Mutating a nanobody against a bacterial SUF system Fe-S cluster assembly protein

The target, a bacterial SUF system Fe-S cluster assembly protein: MDTGKIKEQIIEQIQTIYDPEIPVDIWELGLIYDIDVKEDGSVILLMTLTSPACPVAESLPMEVQEKVIGLAGVTDVDLRLVWDPPWSKERMSDEAKLALDMF

The starting binder, a 115-residue nanobody: QVQLQESGGGLVQAGGSLRLSCAASGSISDYRAMTWYRQAPGKQREWVATMYSVGRIKYASSVEGRFTLSRDNAKNTVYLQMNSLKPEDTAVYYCNLRGFLSEYWGQGTQVTVSS

Predicted complex (target, then binder):
Amino acid sequence: MDTGKIKEQIIEQIQTIYDPEIPVDIWELGLIYDIDVKEDGSVILLMTLTSPACPVAESLPMEVQEKVIGLAGVTDVDLRLVWDPPWSKERMSDEAKLALDMF
Amino acid sequence: QVQLQESGGGLVQAGGSLRLSCAASGSISDYRAMTWYRQAPGKQREWVATMYSVGRIKYASSVEGRFTLSRDNAKNTVYLQMNSLKPEDTAVYYCNLRGFLSEYWGQGTQVTVSS
Repeated sequence: MDTGKIKEQIIEQIQTIYDPEIPVDIWELGLIYDIDVKEDGSVILLMTLTSPACPVAESLPMEVQEKVIGLAGVTDVDLRLVWDPPWSKERMSDEAKLALDMF
Repeated sequence: QVQLQESGGGLVQAGGSLRLSCAASGSISDYRAMTWYRQAPGKQREWVATMYSVGRIKYASSVEGRFTLSRDNAKNTVYLQMNSLKPEDTAVYYCNLRGFLSEYWGQGTQVTVSS
């Protein structure tokens, strides 16, 4: 099994998902802390939200889980919301920071 | 806190069937994934099957076509129907419930398949 290719496909799916408050996909926003693809195709995915009080705290992780479990080669998805370390704007990609600052 | 209790394990001849139950002390409808794992002596824990809250079910290739997950939300219970059992299915079977912020494990139930 090519776990690196599966990880690339997971990232591509994540890049289609946008934060409802900040117009940046959640990969560029820095919400994904870790993706661990095992040889059996199981995935442990660590993610956070911009705030623990976010009103979409259930829907956003659900969307990520759904896109990932739909990929070929993925067997089991263990998505975990974590708050440590807390998210901050410094986690955004340089490209996202520049795009937001231009307006 | 949610407590999980597996039942339904036992000794069965190859080709036989067993139905495992995982009874939860609280509502299971609030969780994103309901999973069975198994562990044979001296081996790593193996993923068996997962039912996601949105209705998607996935099975390990070693059990697909033989095992069936189901649930009864009114009884807060997840079931694993195991048919056409093989000696290789011998293991302690563990029930797991996952939310995005929480995870609970049962204590396990022994399944032994004799040849």

Residues are numbered sequentially along each chain, not by an antibody scheme. All structures and binding changes here are computed predictions, not measurements.

The site spans a helical stretch of the target, Glu58 to Ile69, a loop containing Val74 and Thr75, and a strand running from acidic Asp76 and Asp78 to nonpolar Leu79 and Leu81. The nanobody meets it with its three CDR loops and framework Trp47. Every mutation is in the binder, and each mutant is built on and compared with the best design so far.

Problem: Only mutants predicted to improve binding are kept. Does Gly99Tyr/Glu103Asp qualify?

Solution: It doesn't; predicted binding drops sharply. In CDR3, Gly99 grazes target Leu79, while Glu103 sits near the similarly charged target Asp78. The mutant cannot be placed reliably on the target. Aspartate keeps the negative charge, and tyrosine may be too bulky here, but their effects cannot be separated.

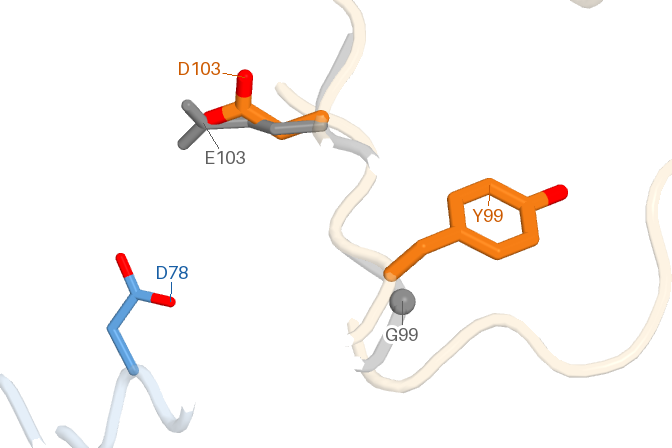
Gly99Tyr/Glu103Asp with target Asp78, showing old side chains in gray, new ones in orange and the target in blue. In every panel, a dashed line is a polar contact in that particular model; a bond that most other predictions lack is treated as absent in the text.

Problem: Does binding get worse or better with Tyr52Ser/Lys58Tyr?

Solution: Much worse, by prediction. In CDR2, Tyr52 lies against target Gln65 and Ile69 and hydrogen-bonds to Asp76 and the Val77 backbone. Binder Lys58 bonds to the backbone of target Ile69 and Val74. No dependable pose emerges, plausibly because serine cannot cover the ring's surface and tyrosine cannot reproduce lysine's bonds.

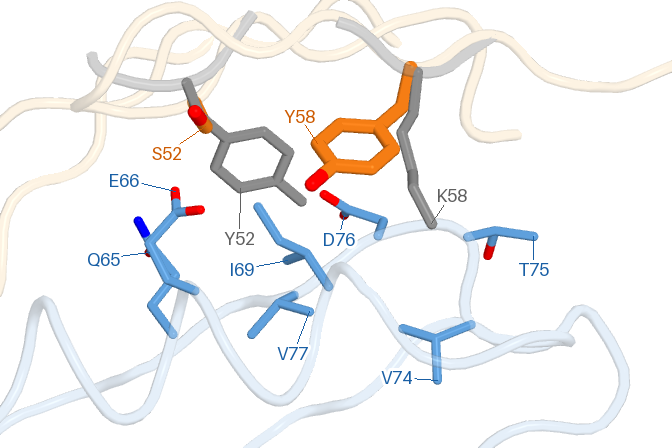
Tyr52Ser/Lys58Tyr laid onto the earlier pose, with target Gln65, Ile69, Val74, Asp76 and Val77.

Problem: Is Arg56Ser/Phe100Glu a favourable change for binding?

Solution: No, it is modelled as highly unfavourable. Arg56 in CDR2 forms a salt bridge with target Glu66. Phe100 in CDR3 nestles among target Pro61, Met62, Leu79 and Leu81. The mutant's placement is uncertain. A carboxylate in that nonpolar patch is probably costly, though the arginine's loss may contribute.

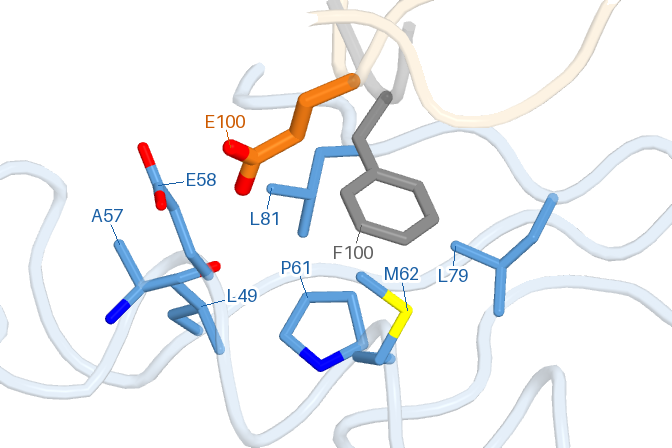
Phe100Glu laid onto the earlier pose, with target Pro61, Met62, Leu79 and Leu81.

Problem: Is Arg98Met/Leu101Met an upgrade?

Solution: No, a large predicted downgrade. In CDR3, Arg98 makes salt bridges with target Asp76 and Asp78, and Leu101 rests on target Leu81 and Trp83. No convincing complex results. Methionine preserves leucine's greasy character but not arginine's charge, so leaving the aspartates unpaired is one likely cause.

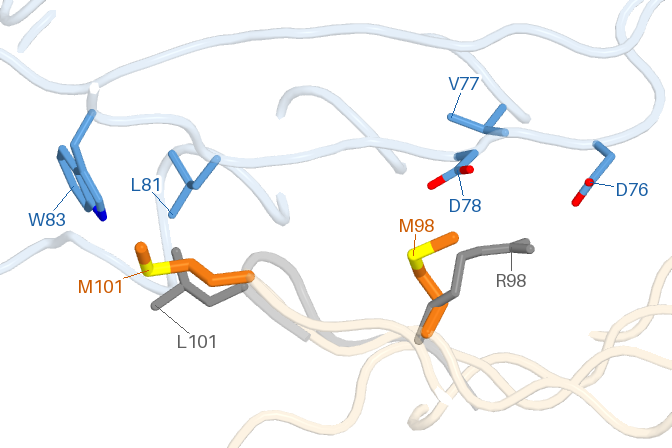
Arg98Met/Leu101Met laid onto the earlier pose, with target Asp76, Asp78, Leu81 and Trp83.

Problem: Is Thr50Phe/Val54Ile expected to increase affinity?

Solution: No; a steep decrease is expected. In CDR2, Thr50 hydrogen-bonds to target Asp76, and Val54 touches target Glu66. The mutant has no trustworthy pose. Both side chains grow, which may crowd the interface, and phenylalanine offers the aspartate no hydroxyl.

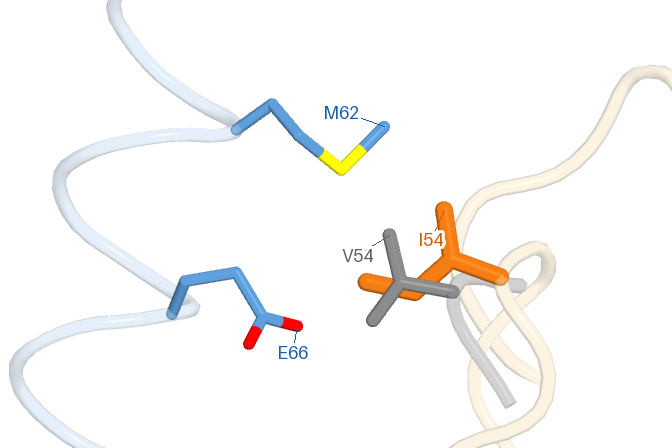
Val54Ile laid onto the earlier pose, with target Met62 and Glu66.

Problem: Does Tyr52Trp/Gly99Asn rate as positive, negative or null for affinity?

Solution: Positive, by prediction. Binder Trp52 gives up tyrosine's hydrogen bonds to target Asp76 and Val77 but presses against both residues, while still covering Gln65 and Ile69. Binder Asn99, like the glycine, only brushes target Leu79. The broader ring may fit better between helix and strand, although asparagine could also influence the loop's shape. Both mutations are carried forward.

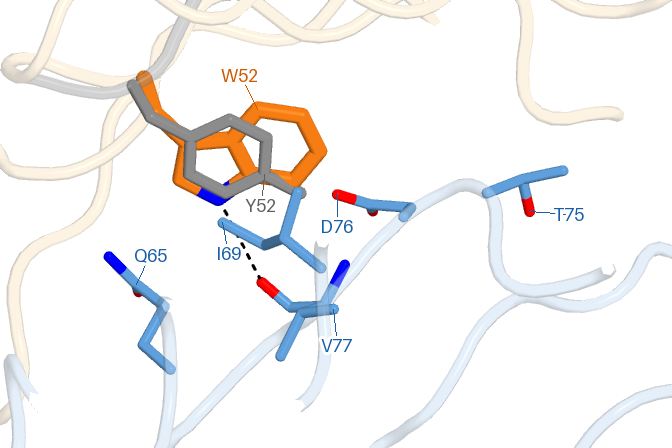
Tyr52Trp with target Gln65, Ile69, Thr75, Asp76 and Val77.

Problem: Does Arg32Phe/Thr35Ile qualify as an improvement?

Solution: It doesn't; computed binding falls a long way. In CDR1, Arg32 pairs with target Glu58 and leans on Met62, while Thr35 just reaches target Asp76. With no reliable pose, the cause is unclear: the lost salt bridge, the rigid ring or a nonpolar group beside the aspartate could each matter.

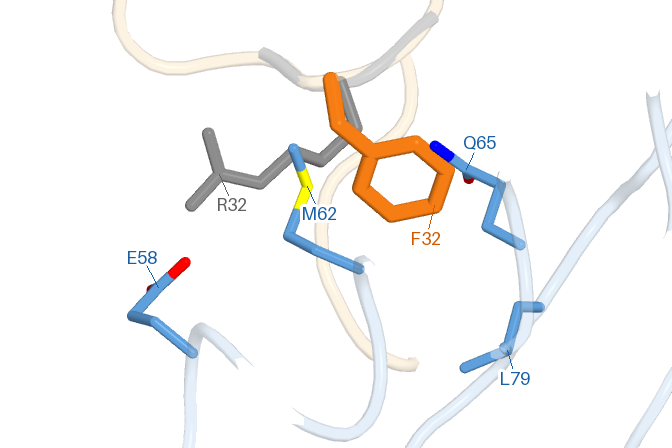
Arg32Phe laid onto the earlier pose, with target Glu58, Met62, Gln65 and Leu79.

Problem: Is binding worse or better with Phe100Ile/Leu101Phe?

Solution: Far worse, the prediction says. Binder Phe100 occupies the target's nonpolar patch, with Leu101 alongside against target Leu81. Both replacements are hydrophobic, yet no clear binding arrangement is found, suggesting that shape matters here as well as greasiness.

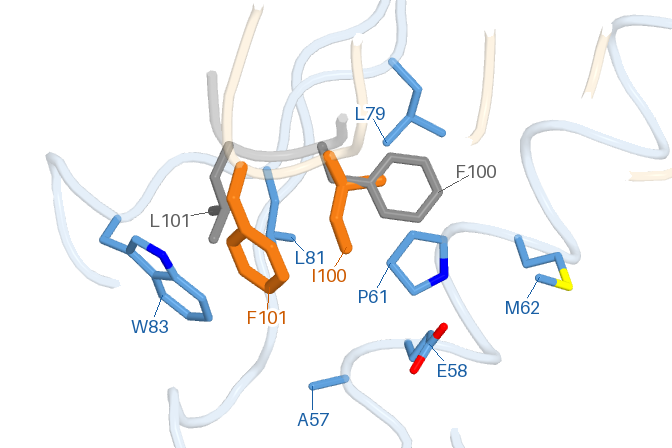
Phe100Ile/Leu101Phe with target Pro61, Met62, Leu79, Leu81 and Trp83.

Problem: Would Val54Thr/Arg56Thr be a favourable change?

Solution: Yes, it is modelled as favourable. Binder Thr54 keeps valine's contact with target Glu66 and adds Met62. Binder Arg56, by now without its salt bridge, lies against target Ile69, which Thr56 hardly reaches. Binder Lys58 also loses its packing against Ile69. A polar side chain may suit the neighbourhood of Glu66, but the contacts do not clearly explain the gain. Both threonines join the best design so far.

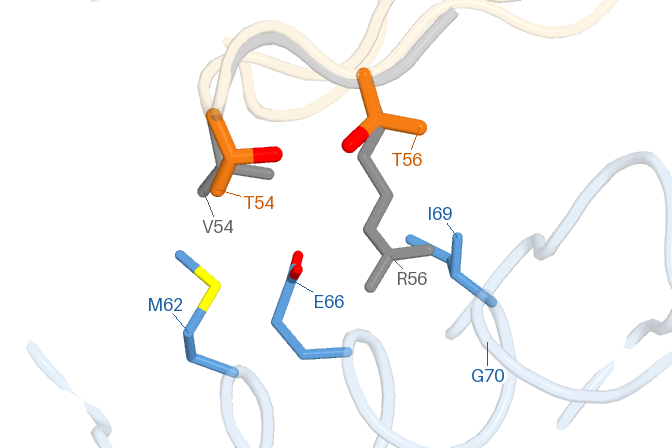
Val54Thr/Arg56Thr with target Met62, Glu66, Ile69 and Gly70.

Problem: Does Thr54Val/Phe100Leu amount to an upgrade?

Solution: No, a severe downgrade is predicted. Binder Thr54 touches target Met62 and Glu66, and binder Phe100 now contacts target Pro61, Met62, Gln65 and Leu79. The mutant's position is unresolved. Since earlier designs accommodate Val54, suspicion falls on losing the ring, though this pair cannot prove it.

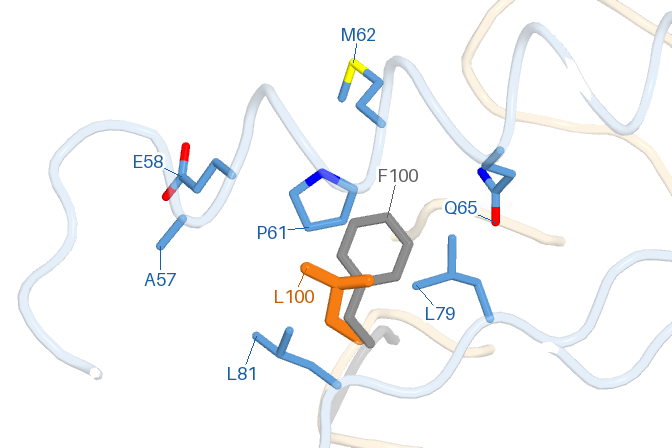
Phe100Leu with target Pro61, Met62, Gln65, Leu79 and Leu81.

Problem: Should Thr50Arg/Phe100Ser be expected to raise affinity?

Solution: No; a large decrease is expected. The binder loses both the hydroxyl that bonds to target Asp76 and the ring that covers the nonpolar patch, and no credible pose remains. Arginine could in principle pair with the aspartate but may be too long, while serine offers little surface for packing.

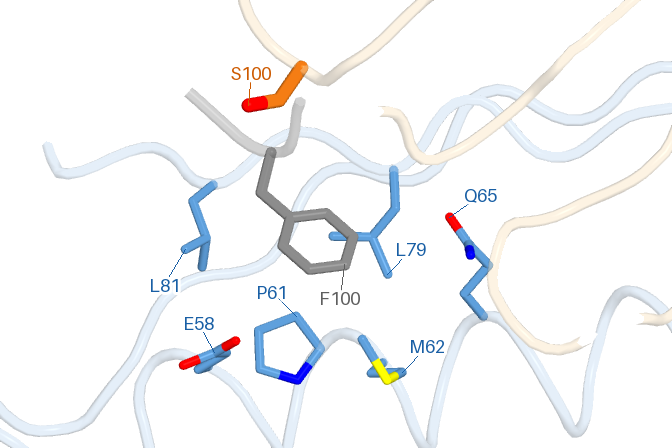
Phe100Ser with target Pro61, Met62, Gln65, Leu79 and Leu81.

Problem: Is Thr54Asn/Arg98Ser positive, negative or null for affinity?

Solution: Strongly negative, as computed. Binder Thr54 rests on the target helix, while Arg98 bridges target Asp76 and Asp78 and also bonds to the Val77 backbone. The mutant cannot be positioned with confidence. Short, neutral serine probably cannot replace those interactions, and asparagine's share is unknown.

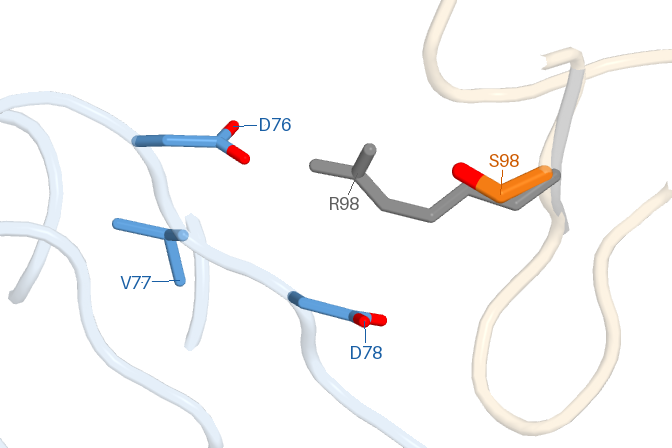
Arg98Ser laid onto the earlier pose, with target Asp76, Val77 and Asp78.

Problem: If only gains in predicted binding count, does Phe100Tyr/Leu101Ile qualify?

Solution: It doesn't; predicted binding goes down. Binder Tyr100 keeps the backbone hydrogen bond with target Leu81 and sits against Pro61, Leu79 and Leu81, but trades packing against Met62 and Gln65 for a bond to the Met62 backbone. Binder Ile101 loses leucine's contact with target Leu81, and Thr54 gains a bond to target Glu66. The new bonds may not repay the cost of burying a hydroxyl and altering the packing.

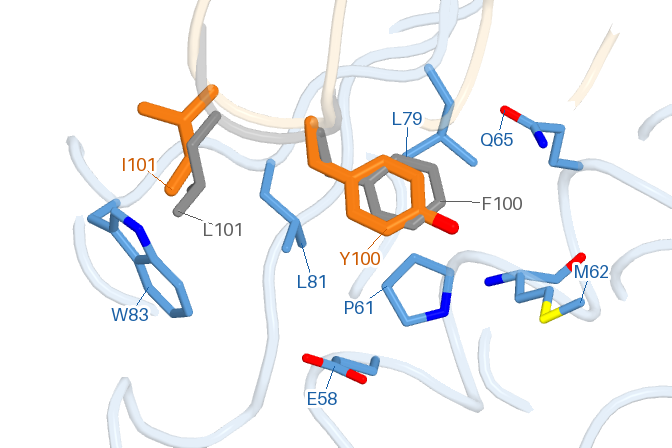
Phe100Tyr/Leu101Ile with target Pro61, Met62, Gln65, Leu79 and Leu81.

Problem: Does Trp52Tyr/Phe100Leu make binding worse or better?

Solution: Much worse, as modelled. Binder Tyr52 contacts target Gln65 and Ile69 and bonds to the Thr75 and Val77 backbone, but lacks tryptophan's packing against Asp76 and Val77. Binder Leu100 keeps the backbone bond with target Leu81 yet loses Met62 and Gln65. Binder Thr54 again bonds to target Glu66. Extra hydrogen bonds seem a poor exchange for broad aromatic contact.

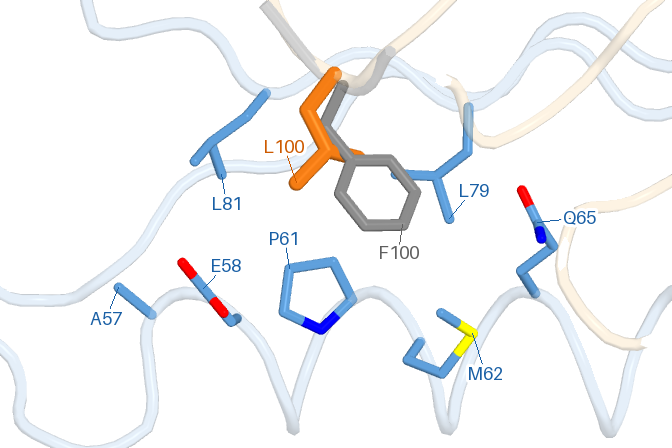
Phe100Leu beside target Pro61, Met62, Gln65, Leu79 and Leu81.

Problem: Is Arg32Lys/Thr50Glu favourable for binding the target?

Solution: No, it is predicted to be very unfavourable. Binder Arg32 at this stage only rests on target Met62, while Thr50 still bonds to target Asp76. No well-defined complex emerges. Lysine conserves charge, whereas glutamate brings an acid beside an acid, so repulsion is a reasonable guess.

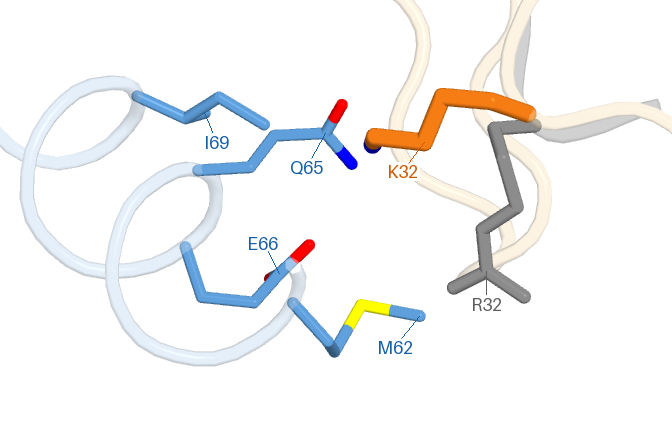
Arg32Lys laid onto the earlier pose, with target Met62, Gln65, Glu66 and Ile69.

Problem: Is Thr54Asn/Phe100Leu an upgrade?

Solution: No, a major computed downgrade. Both original residues touch target Met62, and the mutant yields no dependable pose. Leu100 fares badly alongside Val54, Tyr52 and Asn54 alike, which points toward a need for the ring, although leucine is never tested alone.

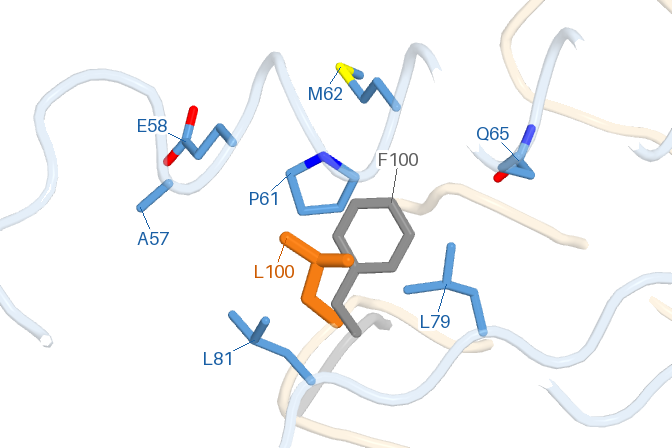
Phe100Leu among target Pro61, Met62, Gln65, Leu79 and Leu81.

Problem: Is Arg32Val/Leu101Ile expected to increase affinity?

Solution: Yes, a large increase is expected. Where binder Arg32 lies against target Met62, Val32 only skims Met62 and Gln65. Binder Ile101 makes no lasting target contact, giving up Leu81, but Phe100 now packs against that residue. The mutated residues' own contacts do not explain the gain; they may let the ring settle better. Ile101 also appears in a losing mutant with Tyr100, and neither mutation can be credited alone. Both are kept.

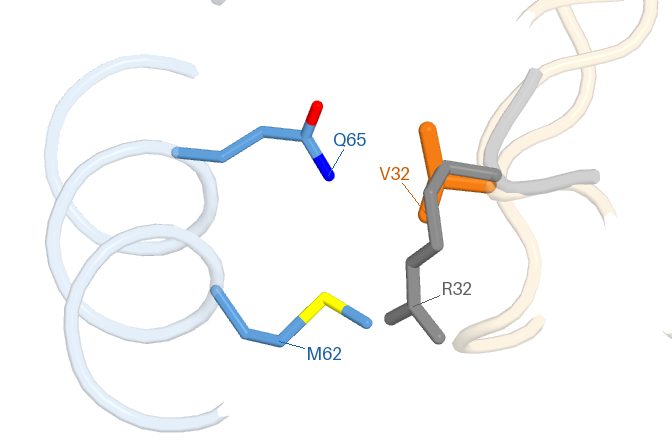
Arg32Val with target Met62 and Gln65.

The best design overall carries Arg32Val/Tyr52Trp/Val54Thr/Arg56Thr/Gly99Asn/Leu101Ile. It has a confidently modelled interface and is predicted to bind far better than the start.

Its sequence: QVQLQESGGGLVQAGGSLRLSCAASGSISDYVAMTWYRQAPGKQREWVATMWSTGTIKYASSVEGRFTLSRDNAKNTVYLQMNSLKPEDTAVYYCNLRNFISEYWGQGTQVTVSS

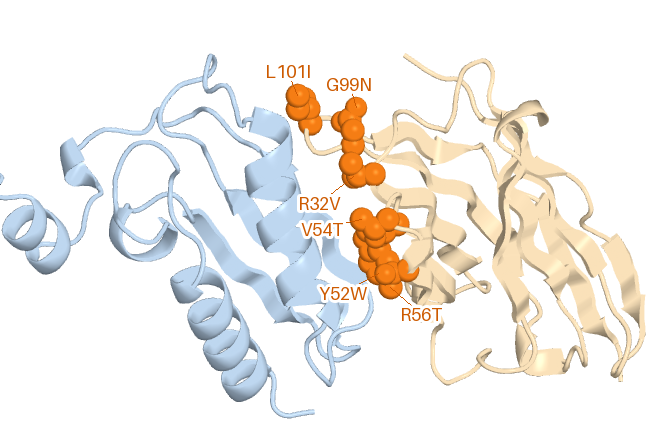
The whole final complex, with the target pale blue, the binder pale orange and side chains that differ from the start as orange spheres.

What does this target want from a binder? Because the mutations come in pairs, each preference is an inference. The predictions favour aromatic anchors: Phe100 against target Pro61, Met62, Gln65, Leu79 and Leu81, with its backbone bonded to Leu81, and Trp52 across target Gln65, Ile69, Asp76 and Val77, bonding to the Val77 backbone in the final complex.

Along the acidic strand, they favour positive Arg98 for target Asp76 and Asp78, and the small hydroxyl-bearing Thr50 for Asp76. Binder Lys58 holds the backbone of target Ile69 and Val74, while Trp47, never varied, covers target Thr75 and Asp76. Around this core, the favoured design has modestly sized side chains: Val32, Thr54, Thr56, Asn99 and Ile101.

The predictions argue against replacing Phe100, even with tyrosine or another hydrophobic residue, shrinking position 52, removing the positive charge at 58 or 98, and putting a bulky or charged side chain at 50.